Swapping side chains in a minibinder against a Pcc1-like subunit

The target is the KEOPS complex Pcc1-like subunit from a Candidatus Bathyarchaeota archaeon, or possibly one domain of it: MQRPLEVECSVKLEVKPGLLEPILKALKPETVSLPSRRVTVTIDRVGNKLVLTFKARDLTALRAALNSYLRWFSAVQKTLELV

The starting design is a minibinder of 85 residues: SEILHITINISGGPTLTIVLERPDDDDDDYYFDVYIRIDGDDSDEARLFIEGDRDSVDEAYEAFRDFLSSLDLFRLLIEIAEEEE

A model of the two together, with the target as the first chain:
Amino acid sequence: MQRPLEVECSVKLEVKPGLLEPILKALKPETVSLPSRRVTVTIDRVGNKLVLTFKARDLTALRAALNSYLRWFSAVQKTLELV
Amino acid sequence: SEILHITINISGGPTLTIVLERPDDDDDDYYFDVYIRIDGDDSDEARLFIEGDRDSVDEAYEAFRDFLSSLDLFRLLIEIAEEEE
């Protein structure tokens, strides 16, 4: 029987000037409202970059979270550029 | 310029670094270099290049997400970590 594997992923994203705070505000509620306990997501700011930290119990949970957040990030950034 | 920098750390195993970047010399075209570096060793030669004519960063993120959806890459890293124990 394989041991449970913990995976930590850090994603550093460059954002356009002025979009960092709005994107941070848009993504933070999603991190709190996630229904799954198989992945923990935190979002922080480091300098001029947005940093997402994922802790997942397995690779499937990590990949799903990455895909969701990158899709969400892209949608939010695109929406903010239209406004 | 660097668009996205991903570091994946597998507990007790290797660290995978993936960088998605856009060349600074020309704003007319986008293409992506994806670098895979394992465990901080710069001698790793497993580099994946995702290149194509892309008009926006959104298309670049989609291509990168499709690459990340490849189960084989993440599964291989997990298998390597498990075998070293």

The site combines a strand edge with a helical face. The binder's first strand pairs with the target's backbone from Glu6 to Glu14, while its two helices meet target Leu59, Asn67, Leu70, Phe73 and Lys78. Every structure and outcome here comes from prediction, and none has been measured in a laboratory. Each design is made from and compared with the template, the best design so far.

What does Ile3Leu + Ile10Leu + Phe74Met do? Predicted binding is about the same, so the starting design remains the template. Binder position 3 keeps its backbone hydrogen bond with target Glu14. Leu10 rests against target Val7, where isoleucine only grazed Leu5 and Glu6, but Met74 gives up the phenylalanine's contact with target Leu59. The gain and loss may cancel.

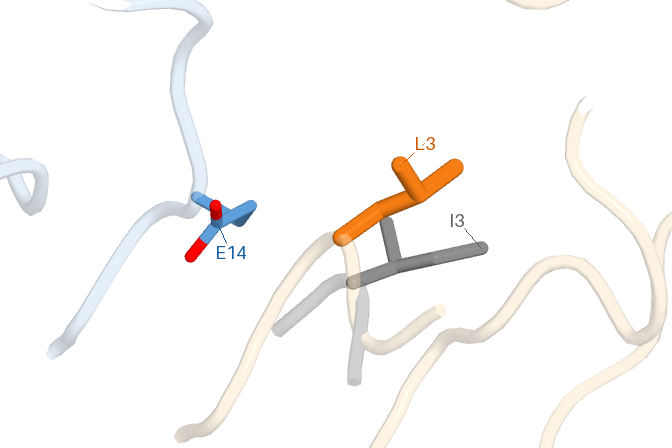
Ile3Leu beside target Glu14, with the old side chain gray, the new one orange and target residues blue, as in the other close-ups. Here and below, any dashes link polar atoms that lie close in one sampled model; the text counts only contacts that most of the models share.

How does Leu4Lys + Ile10Leu + Leu68Ile fare? It is predicted to bind much more weakly and is dropped. Its placement is too uncertain to read new contacts. In the template, binder Leu4 lies against target Leu13, and Leu68 brushes target Arg63 and Leu70. A charge beside the greasy Leu13 is a plausible cause, though the swaps are not separated.

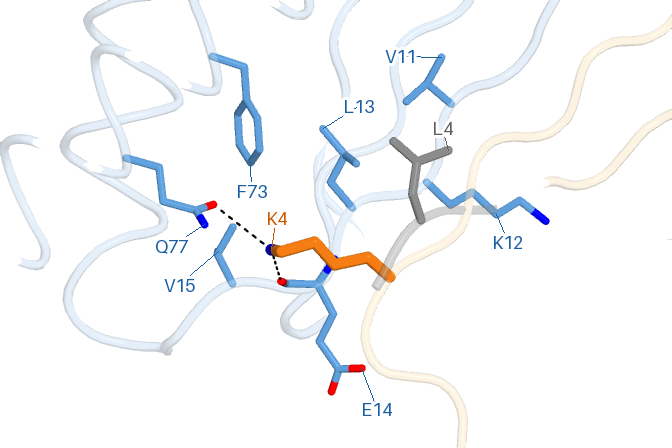
Leu4Lys among target Val11, Leu13, Val15 and Phe73.

What comes of Arg47Tyr? Predicted binding is essentially unchanged, and the swap is not kept. Neither side chain at this position, in the binder's fourth strand, holds a contact with the target. A backbone hydrogen bond appears between binder Leu71 and target Arg63, without evident benefit.

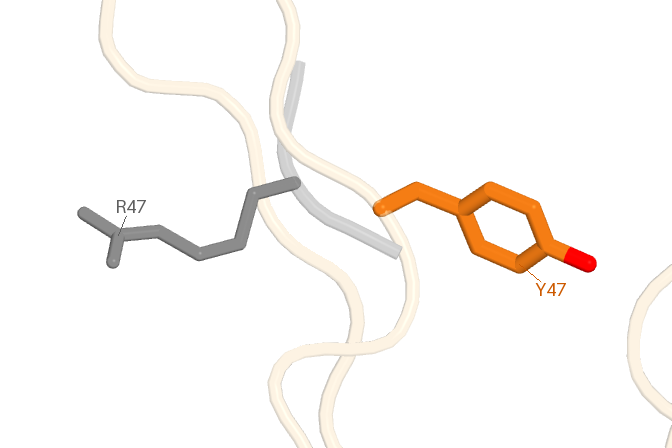
Arg47Tyr, with the old binder laid onto the new pose and no target residue close enough to draw.

What about Ile3Arg + His5Asp + Ser11Asp? This design is predicted to bind more weakly, and the template stands. The original residues pair through their backbones with target Glu14, Lys12 and Glu6, respectively, and the altered binder cannot be placed reliably. Aspartate generally suits strands poorly, and Asp11 could be repelled by target Glu6, but no single swap can be blamed.

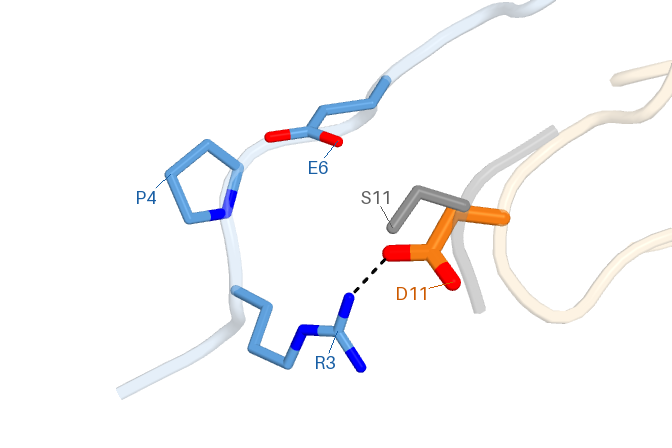
Ser11Asp near target Arg3, Pro4 and Glu6.

How does Thr7Gln compare? It is predicted to bind about as tightly as the template and is set aside. Glutamine makes the same backbone hydrogen bond with target Ser10 as threonine, which probably explains the tolerance. Binder Ser11 stops leaning on target Glu6, at no clear cost.

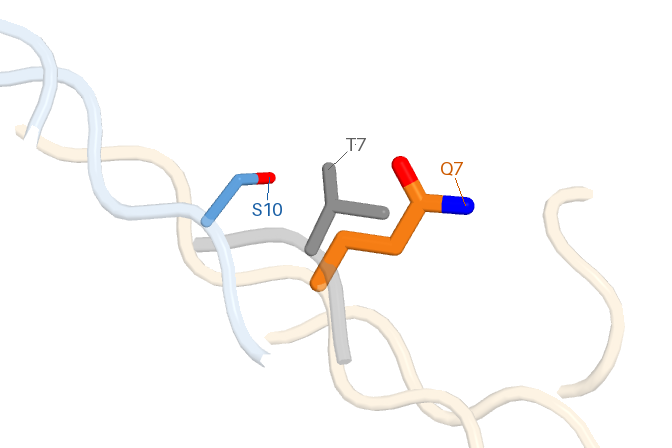
Thr7Gln beside target Ser10.

What happens with His5Leu + Ile10Val + Glu85Asp? The binding prediction holds level, and none is kept. Binder Leu5 retains the backbone bond with target Lys12 and also lies against that residue, while Val10 meets target Val7. Position 85, at the binder's tail, stays free of the target. The salt bridge from binder Glu2 to target Lys49 disappears, perhaps offsetting the added packing.

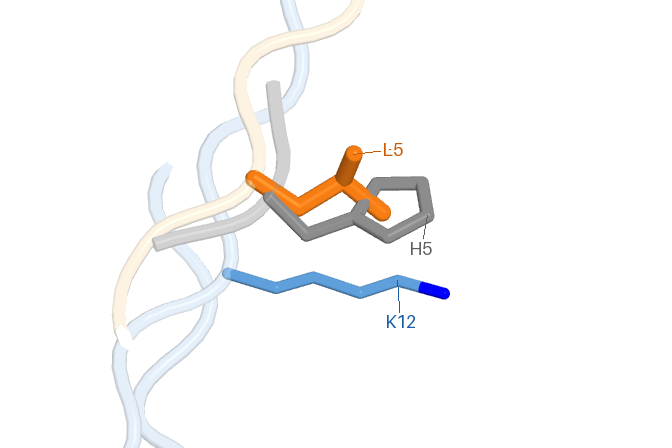
His5Leu beside target Lys12.

What is the effect of Arg65Glu? There is no real change in predicted binding, so arginine stays. In the binder's first helix, Arg65 rests against target Leu70. Glutamate instead lies along target Arg71, forming a salt bridge with it and a hydrogen bond to its backbone. Opposite charges suit each other, but here they seem only to replace the lost packing.

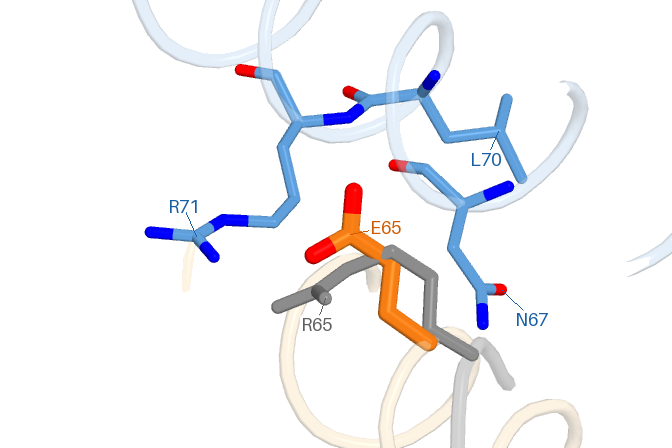
Arg65Glu with target Asn67, Leu70 and Arg71.

Where does Asp41Leu leave the design? Modelled binding stays about where it was, and the swap is discarded. This binder loop position engages the target with neither residue, so the added hydrophobic side chain has no evident partner there.

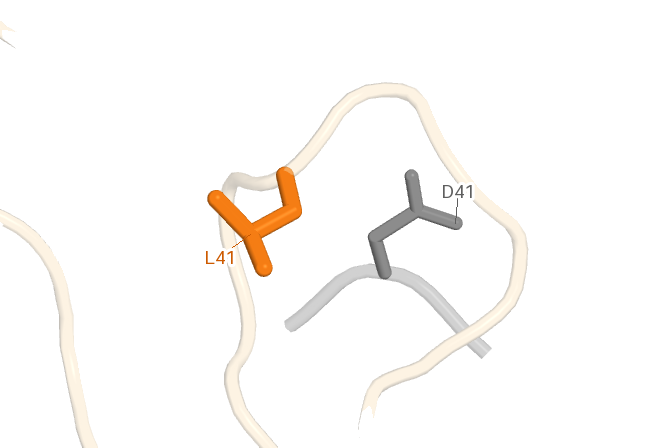
Asp41Leu, with the old binder laid onto the new pose and no target residue within drawing range.

And Arg75Asn? Predicted binding is again similar, leaving the template as it is. Position 75 is in the binder's second helix, but neither arginine nor asparagine makes a lasting contact with the target, which probably explains why the charge is dispensable.

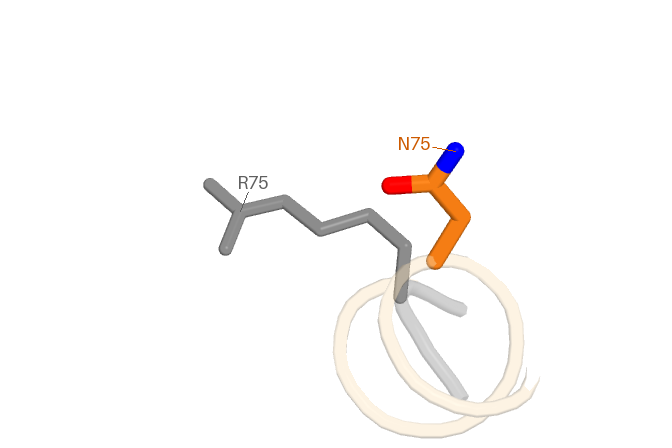
Arg75Asn, with the old binder laid onto the new pose and no target residue near enough to show.

How does Ile3Leu + Arg65Asp + Leu68Ile turn out? It is predicted to bind about equally well and is not adopted. Binder Leu3 keeps the backbone bond with target Glu14, Asp65 trades contact with target Leu70 for a salt bridge to Arg71, and Ile68 just brushes target Asn67. Leu68Ile and Ile10Leu have now each been tolerated in other company, which strengthens the suspicion against Leu4Lys.

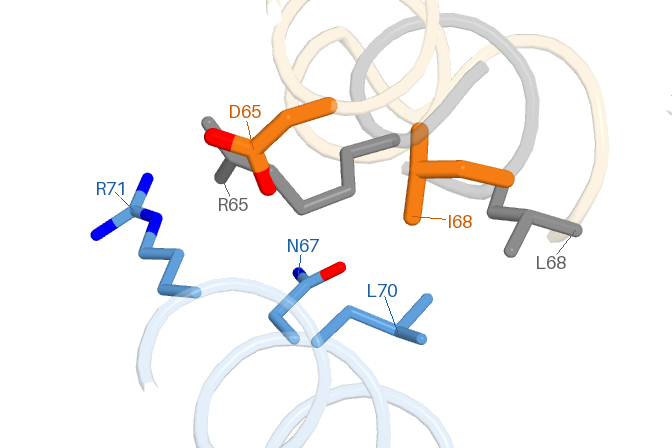
Arg65Asp and Leu68Ile with target Asn67, Leu70 and Arg71.

What does Leu73Phe bring? The design is predicted to bind more tightly and becomes the template. Neither residue at this position in the binder's second helix holds a target contact, although a salt bridge appears elsewhere, between binder Arg22 and target Glu14. The larger ring might adjust the binder's own packing, but the contacts do not directly explain the gain.

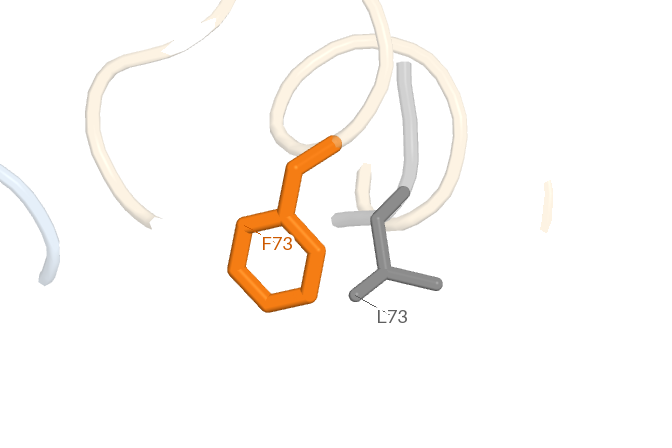
Leu73Phe, with no target residue close enough to draw.

What follows from Tyr61Lys? Binding is predicted to be weaker, so tyrosine stays. From the binder's first helix, Tyr61 lies against target Leu13 and Phe73 and hydrogen bonds to the backbone of target Glu14. Lysine keeps none of this, the binder shifts, and its Arg22 loses the bridge to Glu14. A flexible, charged side chain seems a poor substitute for a ring on this hydrophobic patch.

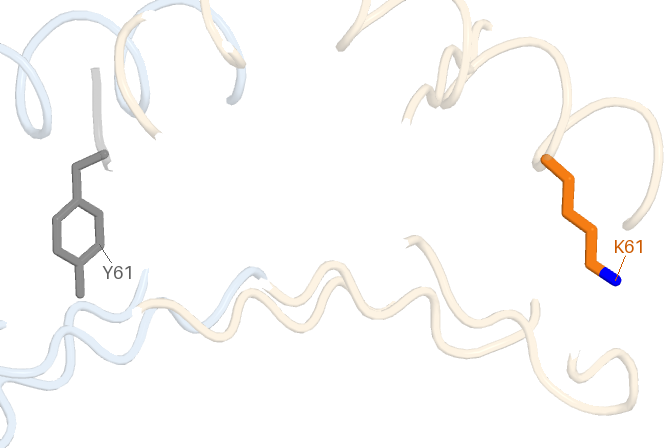
Tyr61Lys, with the old binder laid onto the new pose and no target residue close enough to draw.

How does Leu4Val perform? It is predicted to bind much more tightly, and it joins Leu73Phe in the template. Binder Leu4 touches target Leu13 and Leu70, whereas valine touches only Leu13. Binder Tyr61 then leaves target Leu13 and Glu14 to settle against Leu70 and Ser74, hydrogen bonding to the backbone of Leu70. Valine suits strands and remains hydrophobic, and its smaller size may make room for the tyrosine.

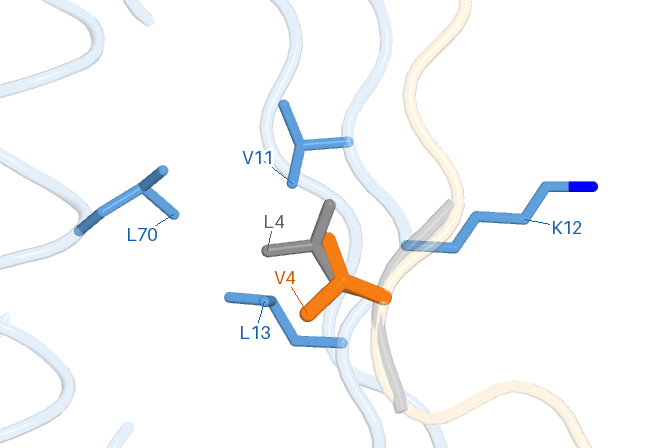
Leu4Val with target Val11, Lys12, Leu13 and Leu70.

What does Ser11Asn + Ser69Arg + Glu85Gln change? Predicted binding is tighter, and all three swaps enter the template. Binder Asn11 keeps the backbone pairing with target Glu6 and, where serine leaned on that residue, hydrogen bonds to its backbone and rests against target Leu5. Arg69 retains a backbone bond to target Arg63 and adds packing with Asn67. Gln85 grazes target Arg3 and Leu5, which glutamate did not, and binder Ile10 now meets target Val7. The credit cannot be divided among the swaps.

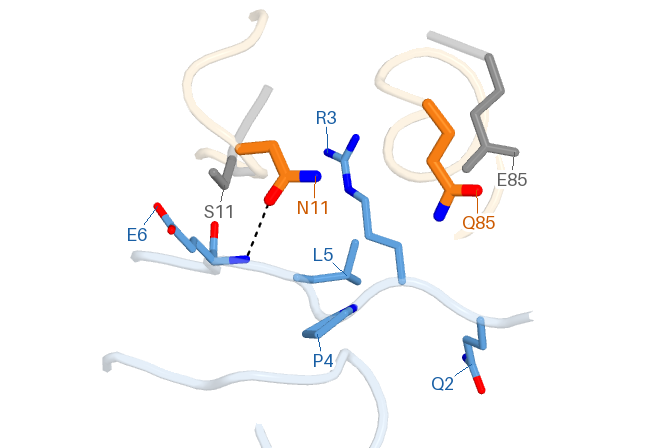
Ser11Asn and Glu85Gln near target Arg3, Pro4, Leu5 and Glu6.

What does His5Asp do alone? The design is predicted to bind much more weakly and is rejected. The backbone bond with target Lys12 survives, but no salt bridge to that lysine appears. Binder Phe73 gains contact with target Leu66, while binder Ile8 loses target Leu62, and the bridges from binder Arg22 to target Glu14 and binder Asp58 to target Lys16 break. Since leucine was tolerated here in an earlier combination, aspartate's charge or poor fit to strands may be responsible.

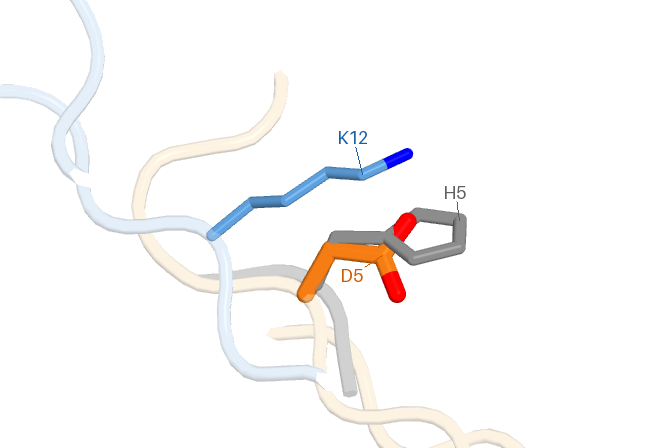
His5Asp beside target Lys12.

What is the result of Ala81Val? Much weaker binding is predicted, so alanine stays. In the binder's second helix, Ala81 lightly touches target Leu5 and Leu59, and valine holds neither contact. Binder Phe74 also loses target Leu59, and binder Asn11 exchanges a hydrogen bond to the backbone of target Glu6 for packing against it. Valine is bulkier and less suited to helices, so it may disturb how this helix sits.

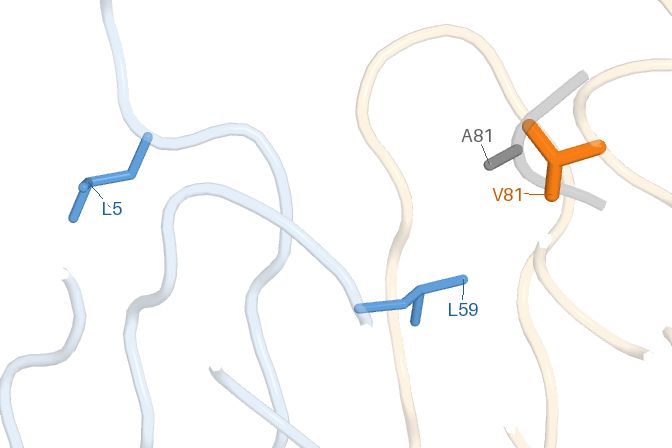
Ala81Val with target Leu5 and Leu59.

How does the design respond to Ile8Arg? It is predicted to bind much more weakly, and the template is retained. Ile8 reaches from the binder's first strand to target Cys9 and Leu62. With arginine, no dependable arrangement of the complex emerges, probably because a long, charged side chain fits badly among these nonpolar neighbors.

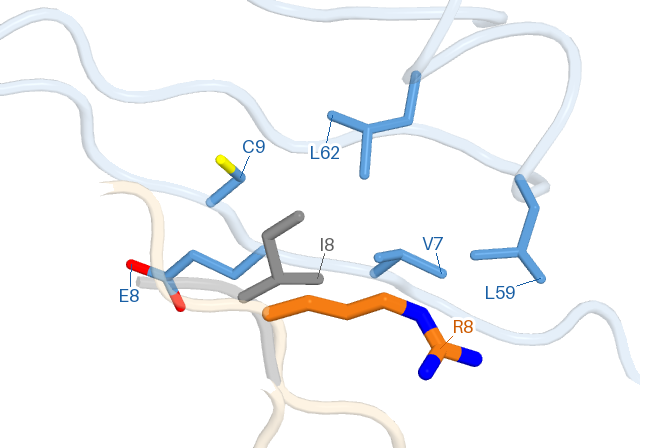
Ile8Arg among target Val7, Cys9, Leu59 and Leu62.

What happens with Ile3Val? Predicted binding is much weaker, and isoleucine stays. The backbone bond with target Glu14 persists, but binder Glu2 loses its backbone hydrogen bond to target Lys49, binder Tyr61 its packing with target Leu70, and binder Glu62 its hydrogen bond to target Ser74. Leucine was tolerated in earlier combinations, so hydrophobic bulk may matter, though the local contact does not explain so large a loss.

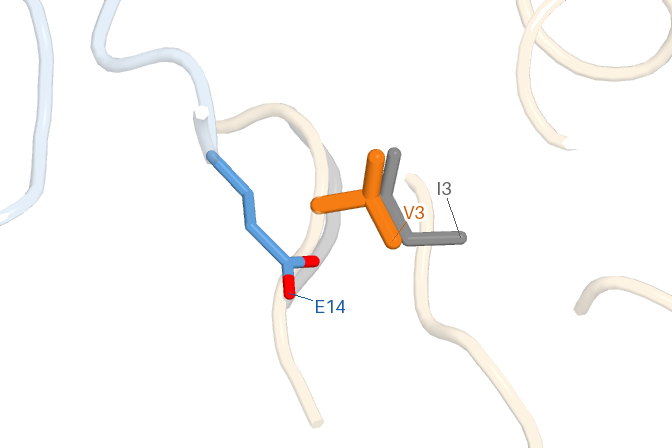
Ile3Val beside target Glu14.

The best design overall carries Leu4Val + Ser11Asn + Ser69Arg + Leu73Phe + Glu85Gln. It is predicted to bind much more tightly than the starting design, with a confidently modelled interface.

Its sequence is: SEIVHITININGGPTLTIVLERPDDDDDDYYFDVYIRIDGDDSDEARLFIEGDRDSVDEAYEAFRDFLRSLDFFRLLIEIAEEEQ

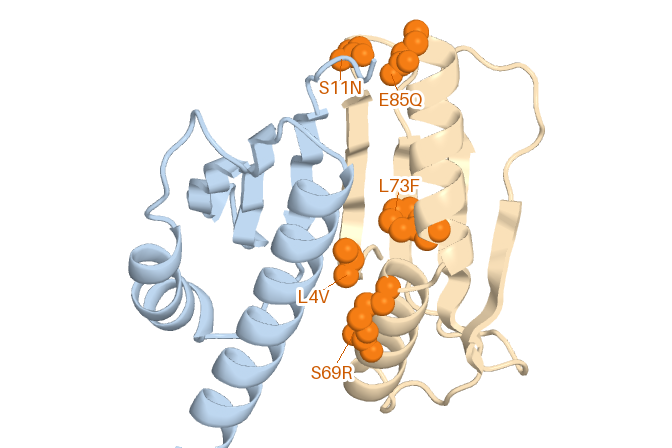
The whole final complex, with the target pale blue, the binder pale orange and side chains that differ from the start as orange spheres.

So what does this target want from a binder? The predictions favor a strand whose backbone, at binder positions 3, 5, 7, 9 and 11, pairs with target Glu14, Lys12, Ser10, Glu8 and Glu6. The side chains between them are hydrophobic: binder Val4 meets target Leu13, Ile6 meets Val11, Ile8 meets Cys9 and Leu62, and Ile10 meets Leu5 and Val7. Size appears to matter, with isoleucine preferred to valine at binder position 3 and valine to leucine at 4.

On the helical face, the predictions favor binder Tyr61 against target Leu70, Phe73 and Ser74, and a small residue at binder position 81. The best design also covers target Leu59 with its Phe74 and Leu77, and forms salt bridges from its Arg22, Asp58 and Glu62 to target Glu14, Lys16 and Lys78. Phenylalanine is favored at binder position 73, apparently indirectly, while Asn11, Arg69 and Gln85 are supported only as a group. Binder positions 7, 41, 47, 65 and 75 tolerate the swaps tried without predicted gain. The predictions argue against aspartate at binder position 5, valine at 3 or 81, and positive charge on the hydrophobic contacts at 8, 61 and probably 4.